The target is an XRE family transcriptional regulator from Rothia, or possibly one domain of it. The site is a mostly helical surface with adjoining loops, and the binder is a nanobody with three binding loops, CDR1 to CDR3.

Target sequence: MSYKEQIARNVRAEMARQGLTQRELATVLNVSRQSVNSRLTCKVEFKVNELKLIADHLGIDVENLYKTSGAQVVAA

Starting nanobody: QVQLVEYGGGSVQAGGYLRLSCVASGSNFRGYDFGWYRQAPGKERELVASIDLFGDTNYADSVKGRFTISRDNAKNTVYLQMNSLKPEDTAVYYCAAGTRYRPGYQYWGQGTQVTVSS

A model of the two together, with the target as the first chain:
Amino acid sequence: MSYKEQIARNVRAEMARQGLTQRELATVLNVSRQSVNSRLTCKVEFKVNELKLIADHLGIDVENLYKTSGAQVVAA
Amino acid sequence: QVQLVEYGGGSVQAGGYLRLSCVASGSNFRGYDFGWYRQAPGKERELVASIDLFGDTNYADSVKGRFTISRDNAKNTVYLQMNSLKPEDTAVYYCAAGTRYRPGYQYWGQGTQVTVSS
């Protein structure tokens, strides 16, 4: 799995865990819903600033979005 | 992280109007929900109006039809338009910001005084 696929998988996992919708993410990132989908399906990479905005919005450490496969406790 | 500063408070006669501004500095303004709270002397702080990141609003019954909350994401500013002011609206007004992933609002302004004389 490439790093961009791992990052997108981590973002989708957080979205599912926390109930973050694609509509909300589009608002936070100031992009279209379709642009969010392109990032979540790995057609386009998430930018570093976009990952920071997601992490800040959810109240998590941005490193949680970069982590490789493995168990890690995510703060509620 | 965001810092919030309220502007536009002052004294006005009953029936008058004021517009409060809450200017936010920092990142992620678009992702925050905002609220205006007020606290009169000897009373608990109460929510007056709220606006979520999508622009959906809610109002306390005591201000419905008189107050309007709005946000301008390009200016990082939240507004409270207060019309038909009454002496019971006299309070310190606070802007608050947060996200739905934590309880309550996490960031608060210093407050601005609104005084409505009869």

Residues are numbered sequentially along each chain, without an antibody numbering scheme. Every structure here, and every gain or loss in binding, is a computed estimate rather than a measurement.

## Y32R

The binder's Tyr32, in CDR1, has no lasting contact with the target. Might the Y32R candidate be expected to bind more poorly?

No; it is predicted to bind better, and becomes the baseline, the design that further changes build on. Arg32 forms a salt bridge with target Asp56, while binder Asn28 gains a hydrogen bond and packing with target His57. The long, positive side chain probably helps by reaching an acid that tyrosine leaves unpaired.

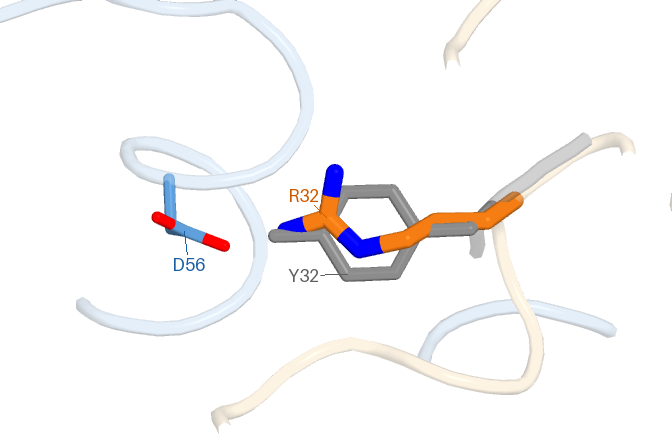
Y32R beside target Asp56, with the old side chain gray, the new one orange and the target's residues blue. These views use one predicted model apiece and draw its polar contacts as dashes; a bond that most other predictions lack is treated as absent in the text.

## T99I and Y101L

In CDR3, Thr99 rests against target His57, while Tyr101 touches target Gln18, Glu24, His57 and Leu58 and hydrogen-bonds to Glu24. Do T99I and Y101L together help or harm binding?

They are predicted to harm it. Both new side chains only graze the target, and binder Asn28 loses its packing against His57. A looser fit seems likely, but this pair cannot tell us which change is responsible.

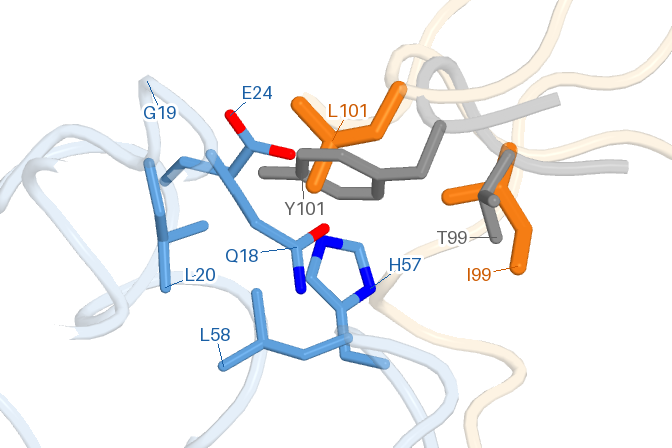
T99I and Y101L with target Gln18, Gly19, Leu20, Glu24, His57 and Leu58.

## T99I

Now take Thr99, which lies against target His57, by itself. Is T99I an upgrade over the baseline?

No, it is a predicted downgrade. Ile99 hardly meets the histidine. Both side chains branch near the backbone, so threonine's smaller size or its polar hydroxyl may be what suits this spot.

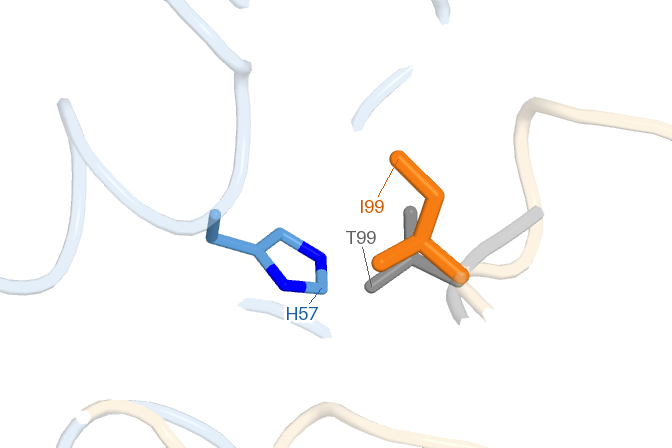
T99I beside target His57.

## L53W

The binder's Leu53, in CDR2, lies against target Glu24 and Thr27. How would you describe the impact of L53W?

Strongly negative, by prediction. The candidate has no reliable placement on the target, so its contacts cannot be read. Tryptophan may be a poor match in shape for the surface that leucine covers.

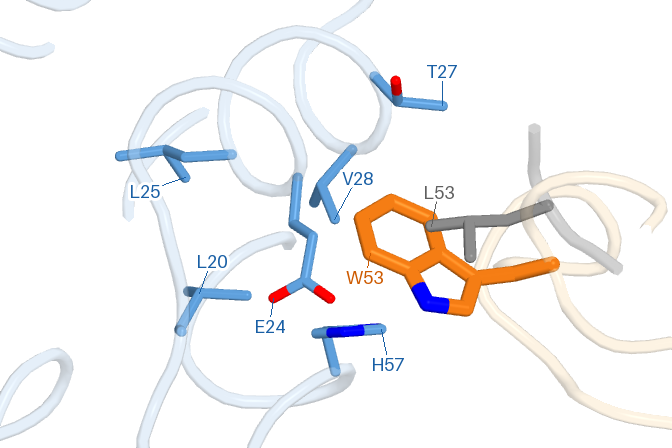
L53W with target Leu20, Glu24, Leu25, Thr27, Val28 and His57.

## N28E

Asn28 in CDR1 touches the target's Leu53 and His57, hydrogen-bonding to the latter. With N28E, is binding tightened or loosened?

Greatly loosened in the model, which leaves the binding position uncertain. Glutamate lacks asparagine's hydrogen-bond donor and may also bring unwelcome negative charge near target Asp56.

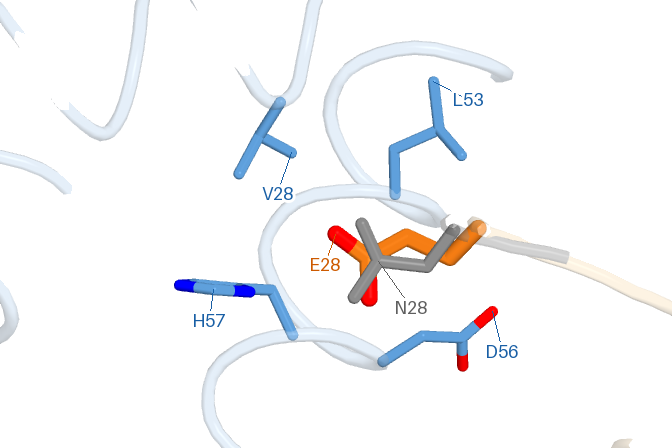
N28E with target Val28, Leu53, Asp56 and His57.

## R30K and R100K

Binder Arg30 leans on target Asn30, and binder Arg100 makes a salt bridge with target Glu24. Might a candidate with R30K and R100K bind more poorly?

Yes, much poorer binding is expected, and no dependable arrangement emerges. Lysine keeps the charge, so arginine's reach or its flat guanidinium group probably matters in at least one of these positions.

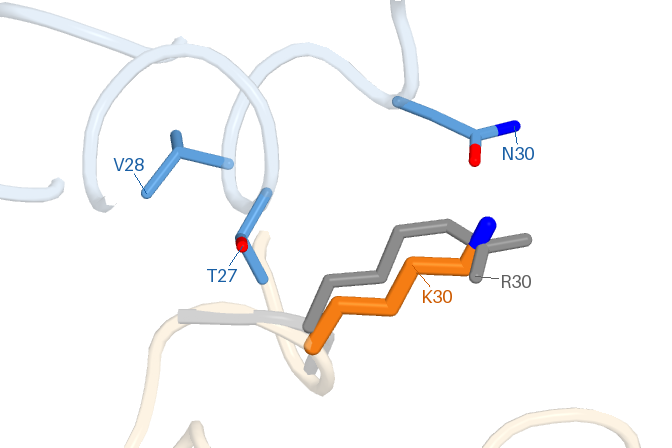
R30K with target Thr27, Val28 and Asn30.

## R30K and Y101G

Binder Arg30 meets target Asn30, while binder Tyr101 spans target Gln18, Glu24, His57 and Leu58. Does pairing R30K with Y101G help or harm?

It harms predicted binding severely, leaving no trustworthy complex. Glycine removes the whole side chain and makes the loop more flexible, a plausible cost, though the lysine may contribute too.

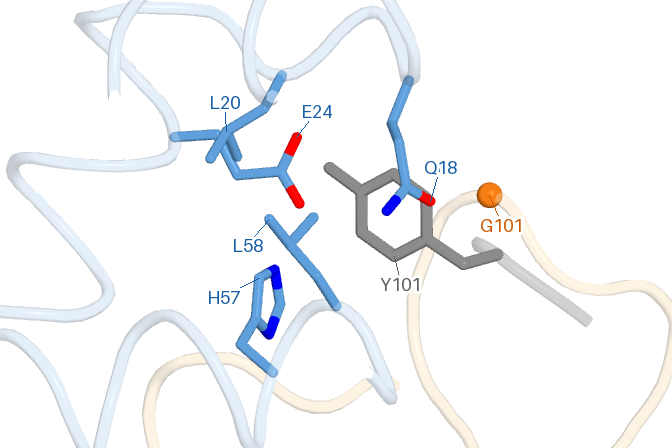
Y101G laid onto the earlier design's pose, with target Gln18, Leu20, Glu24, His57 and Leu58.

## L53H

Return to binder Leu53, against target Glu24 and Thr27. Is L53H an upgrade?

No, it is a steep computed downgrade, with the contacts unresolved. Histidine, like tryptophan, offers a flat ring, which suggests that leucine's branched, nonpolar shape fits better.

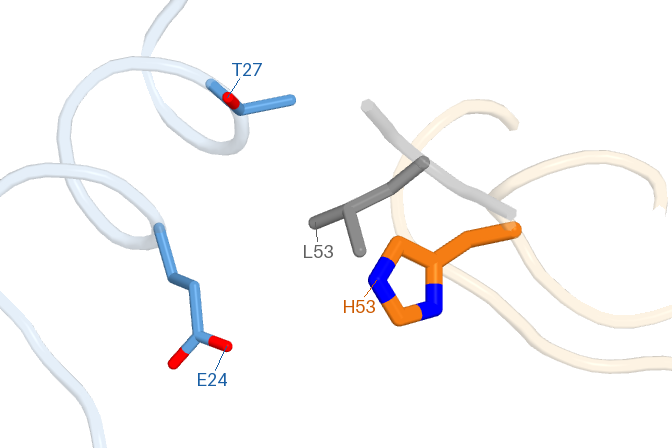
L53H beside target Glu24 and Thr27.

## G31R

Gly31 in CDR1 just brushes target Val28 and His57. What impact would you expect from G31R?

A very negative one is predicted, and the binder finds no convincing position. A light contact need not mean spare room: arginine may crowd the target or disturb a backbone shape that glycine allows.

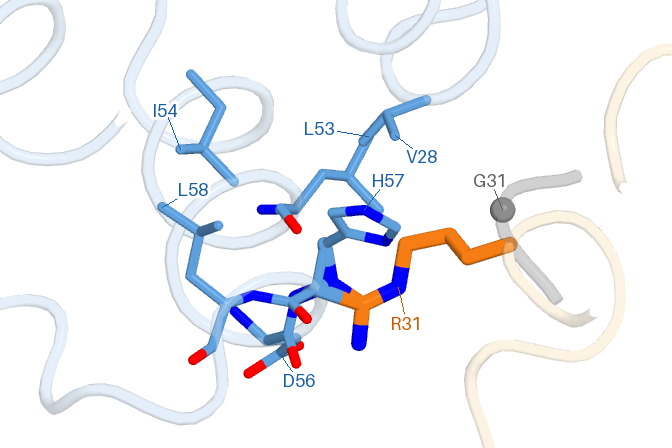
G31R with target Val28, Leu53, Ile54, Asp56, His57 and Leu58.

## F54E

Phe54 in CDR2 covers target Arg23, Glu24 and Thr27. Does F54E tighten or loosen binding?

It loosens modelled binding sharply, with no clear placement. Glutamate could in principle pair with Arg23, but Glu24 is next door. The ring probably serves better by lying across the carbon portions of these polar side chains.

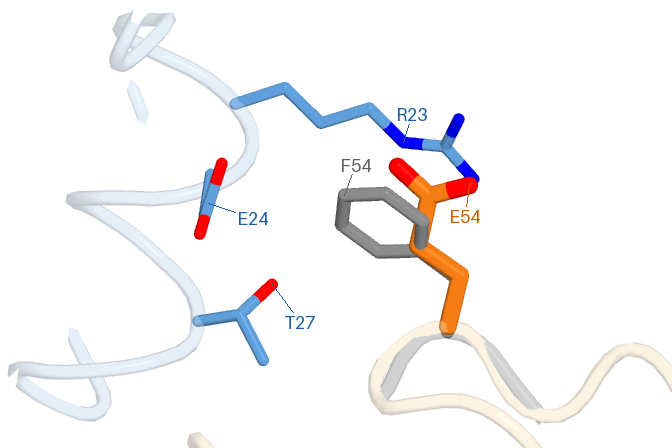
F54E laid onto the earlier design's pose, with target Arg23, Glu24 and Thr27.

## F54L

Suppose binder Phe54, over target Arg23, Glu24 and Thr27, becomes another nonpolar residue. Might F54L be expected to bind more poorly?

Yes, far poorer binding is expected, again without a reliable complex. Being hydrophobic is apparently not enough, and the breadth of the ring may be what counts.

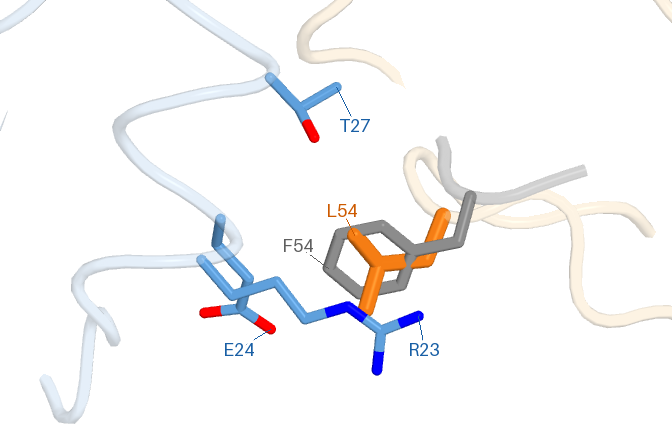
F54L with target Arg23, Glu24 and Thr27.

## L53N and Y101R

Binder Leu53 sits on target Glu24 and Thr27, and binder Tyr101 hydrogen-bonds to Glu24 amid its broader packing. Do L53N and Y101R help or harm?

They do great harm to predicted binding. Arg101 makes a salt bridge with target Glu24, hydrogen-bonds to the backbone of Gln18 and touches Leu20 and His57. But binder Asn53 only skims the surface, and binder Arg100 trades its Glu24 salt bridge for simple packing. The arginines may compete for one acid, and losing leucine may add to the cost.

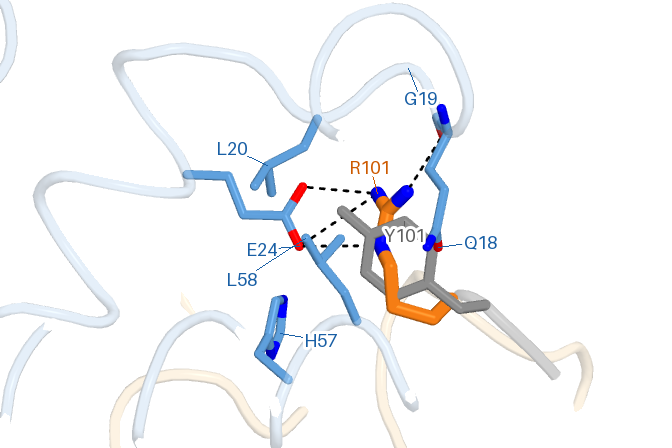
Y101R with target Gln18, Gly19, Leu20, Glu24, His57 and Leu58.

## G31V

Consider binder Gly31 again, in light contact with target Val28 and His57. Is G31V an upgrade?

No, it is a large predicted downgrade, and the binding geometry is uncertain. Valine is uncharged and much smaller than arginine, so space or backbone freedom seems a likelier constraint than charge.

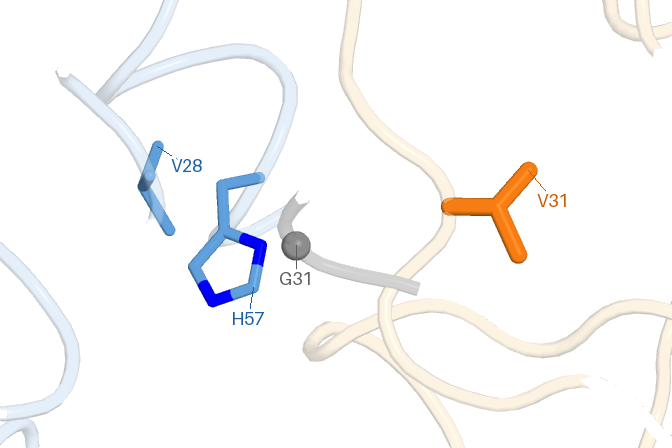
G31V laid onto the earlier design's pose, with target Val28 and His57.

## L53T and F54L

Binder Leu53 and Phe54 together cover target Arg23, Glu24 and Thr27. How would you describe the impact of L53T with F54L?

Heavily negative in the calculation, with no credible placement. Both changes shrink the nonpolar patch, a likely cause. Since F54L is already very costly alone, we learn little about threonine.

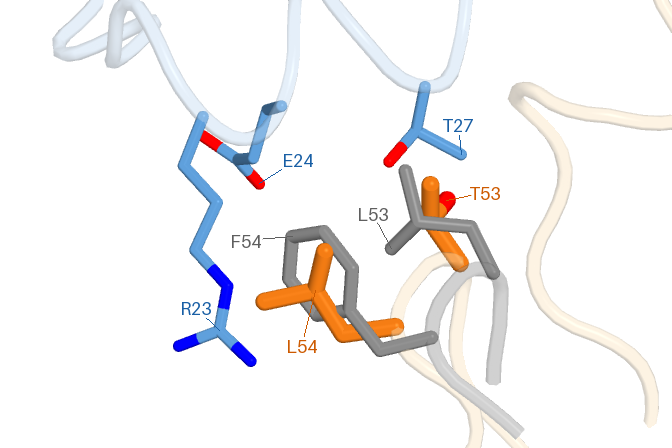
L53T and F54L with target Arg23, Glu24 and Thr27.

## D33T

Asp33 in CDR1 makes no consistent contact with the target. With D33T, is binding tightened or loosened?

Tightened, according to the prediction, and D33T joins Y32R in the baseline. Thr33 has no steady contact either, yet those of CDR3 shift. Arg100 gains a hydrogen bond to the backbone of target Gln18 and packing with Leu20 and His57. Binder Tyr101 loses its Gln18 packing and Glu24 hydrogen bond, and binder Asn28 its His57 packing. Removing a negative charge might influence neighbouring loops, but the contacts do not clearly explain the gain.

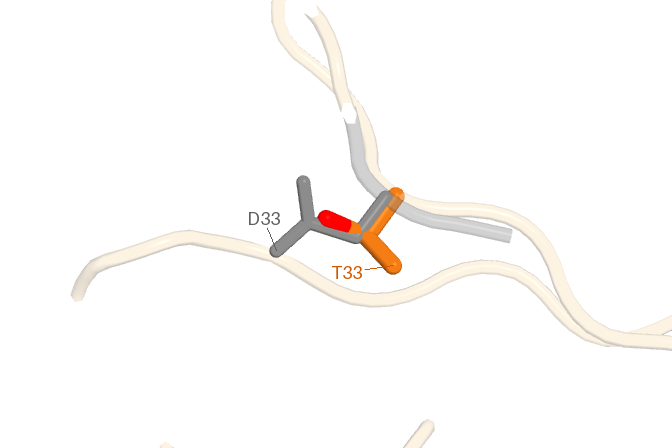
D33T, with no target residue near enough to draw.

## G31N

In this baseline, binder Gly31 still grazes target Val28 and His57. Might G31N be expected to bind more poorly?

Yes, much weaker binding is predicted, without a settled position. Charged, nonpolar and neutral polar replacements all fare badly, which points to a need for glycine's small size or flexibility.

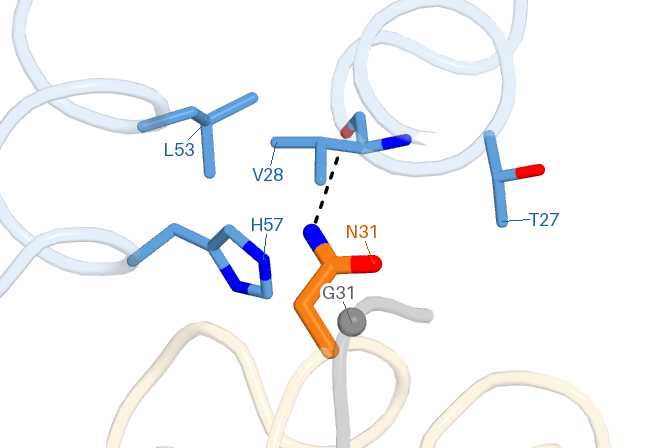
G31N with target Thr27, Val28, Leu53 and His57.

## D56T and Y101L

The binder's own Asp56, in CDR2, has no stable target contact, and its Tyr101 now rests on target His57, Leu58 and Gly59. Do D56T and Y101L help or harm?

They help predicted binding, and both enter the baseline. Thr56 finds no lasting partner, and Leu101 touches the target only lightly. Binder Arg102 gains a hydrogen bond to the backbone of target Leu58, while binder Arg100 gives up its contacts with Gln18, Leu20 and His57. The new bond or the loss of negative charge may contribute, but neither change is tested alone.

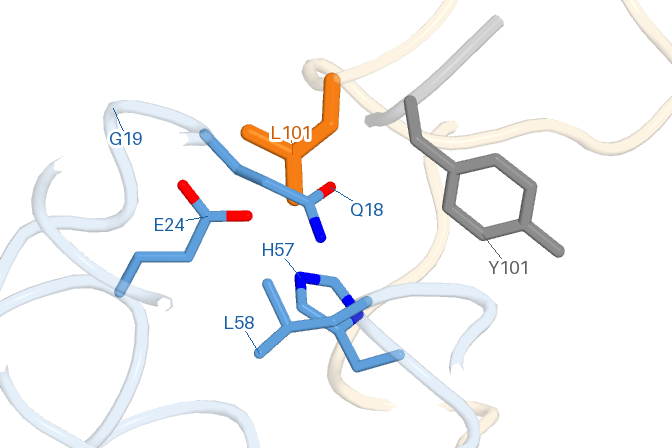
Y101L with the old binder laid onto the new pose, beside target Gln18, Gly19, Glu24, His57 and Leu58.

## G98E and T99I

In CDR3, Gly98 has no regular target contact, while Thr99 meets target His57. Is G98E with T99I an upgrade?

No, it is a major predicted downgrade. Neither new residue holds a contact. Binder Arg100 regains its bond to target Gln18 and packing with His57, but binder Arg102 loses its bond to target Leu58. Isoleucine probably fits poorly, as before, and glutamate may further unsettle the loop.

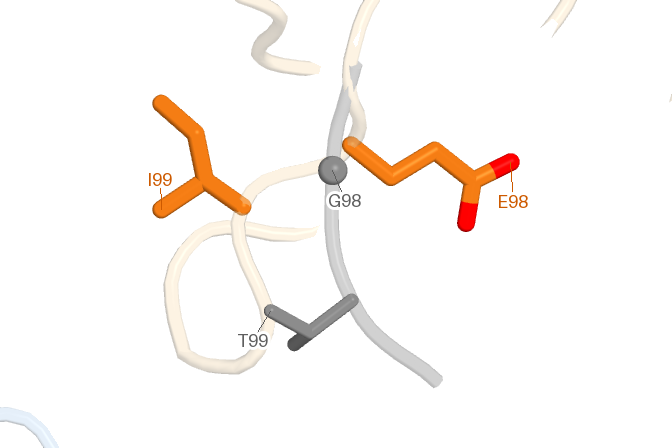
G98E and T99I with the old binder laid onto the new pose and no target residue near enough to draw.

## What this target wants

The best design carries Y32R, D33T, D56T and Y101L. It is predicted to bind far better than the start, with a confidently modelled interface.

Final sequence: QVQLVEYGGGSVQAGGYLRLSCVASGSNFRGRTFGWYRQAPGKERELVASIDLFGTTNYADSVKGRFTISRDNAKNTVYLQMNSLKPEDTAVYYCAAGTRLRPGYQYWGQGTQVTVSS

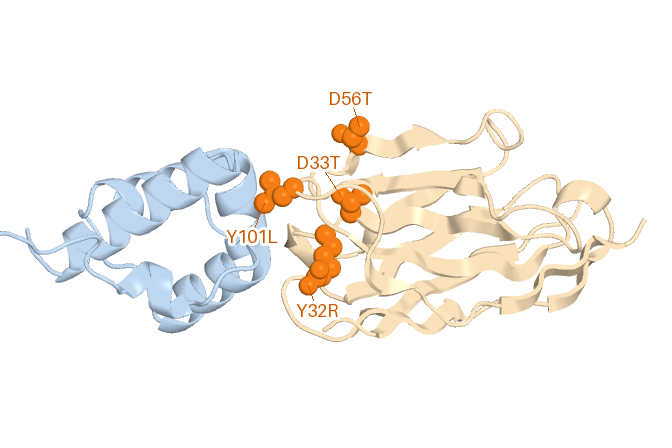
The final complex, with the target pale blue, the binder pale orange and the side chains that differ from the start as orange spheres.

The predictions favor arginines opposite the target's acids: binder Arg32 for Asp56, and binder Arg100 for Glu24. Small polar residues support them, with binder Ser27 hydrogen-bonding to target Asp56, and binder Asn28 and Thr99 engaging target His57. Binder Arg30 rests on target Asn30, and binder Arg102 bonds to the backbone of target Leu58. In CDR2, the preference is for branched, nonpolar Leu53 and aromatic Phe54 over the target helix bearing Arg23, Glu24 and Thr27.

Away from direct contact, the predictions favor threonine over aspartate at binder position 33, and also at 56 when paired with Leu101. They argue against giving Gly31 a side chain, putting glutamate at 28 or isoleucine at 99, replacing Leu53 or Phe54, and exchanging Arg30 and Arg100 together for lysine.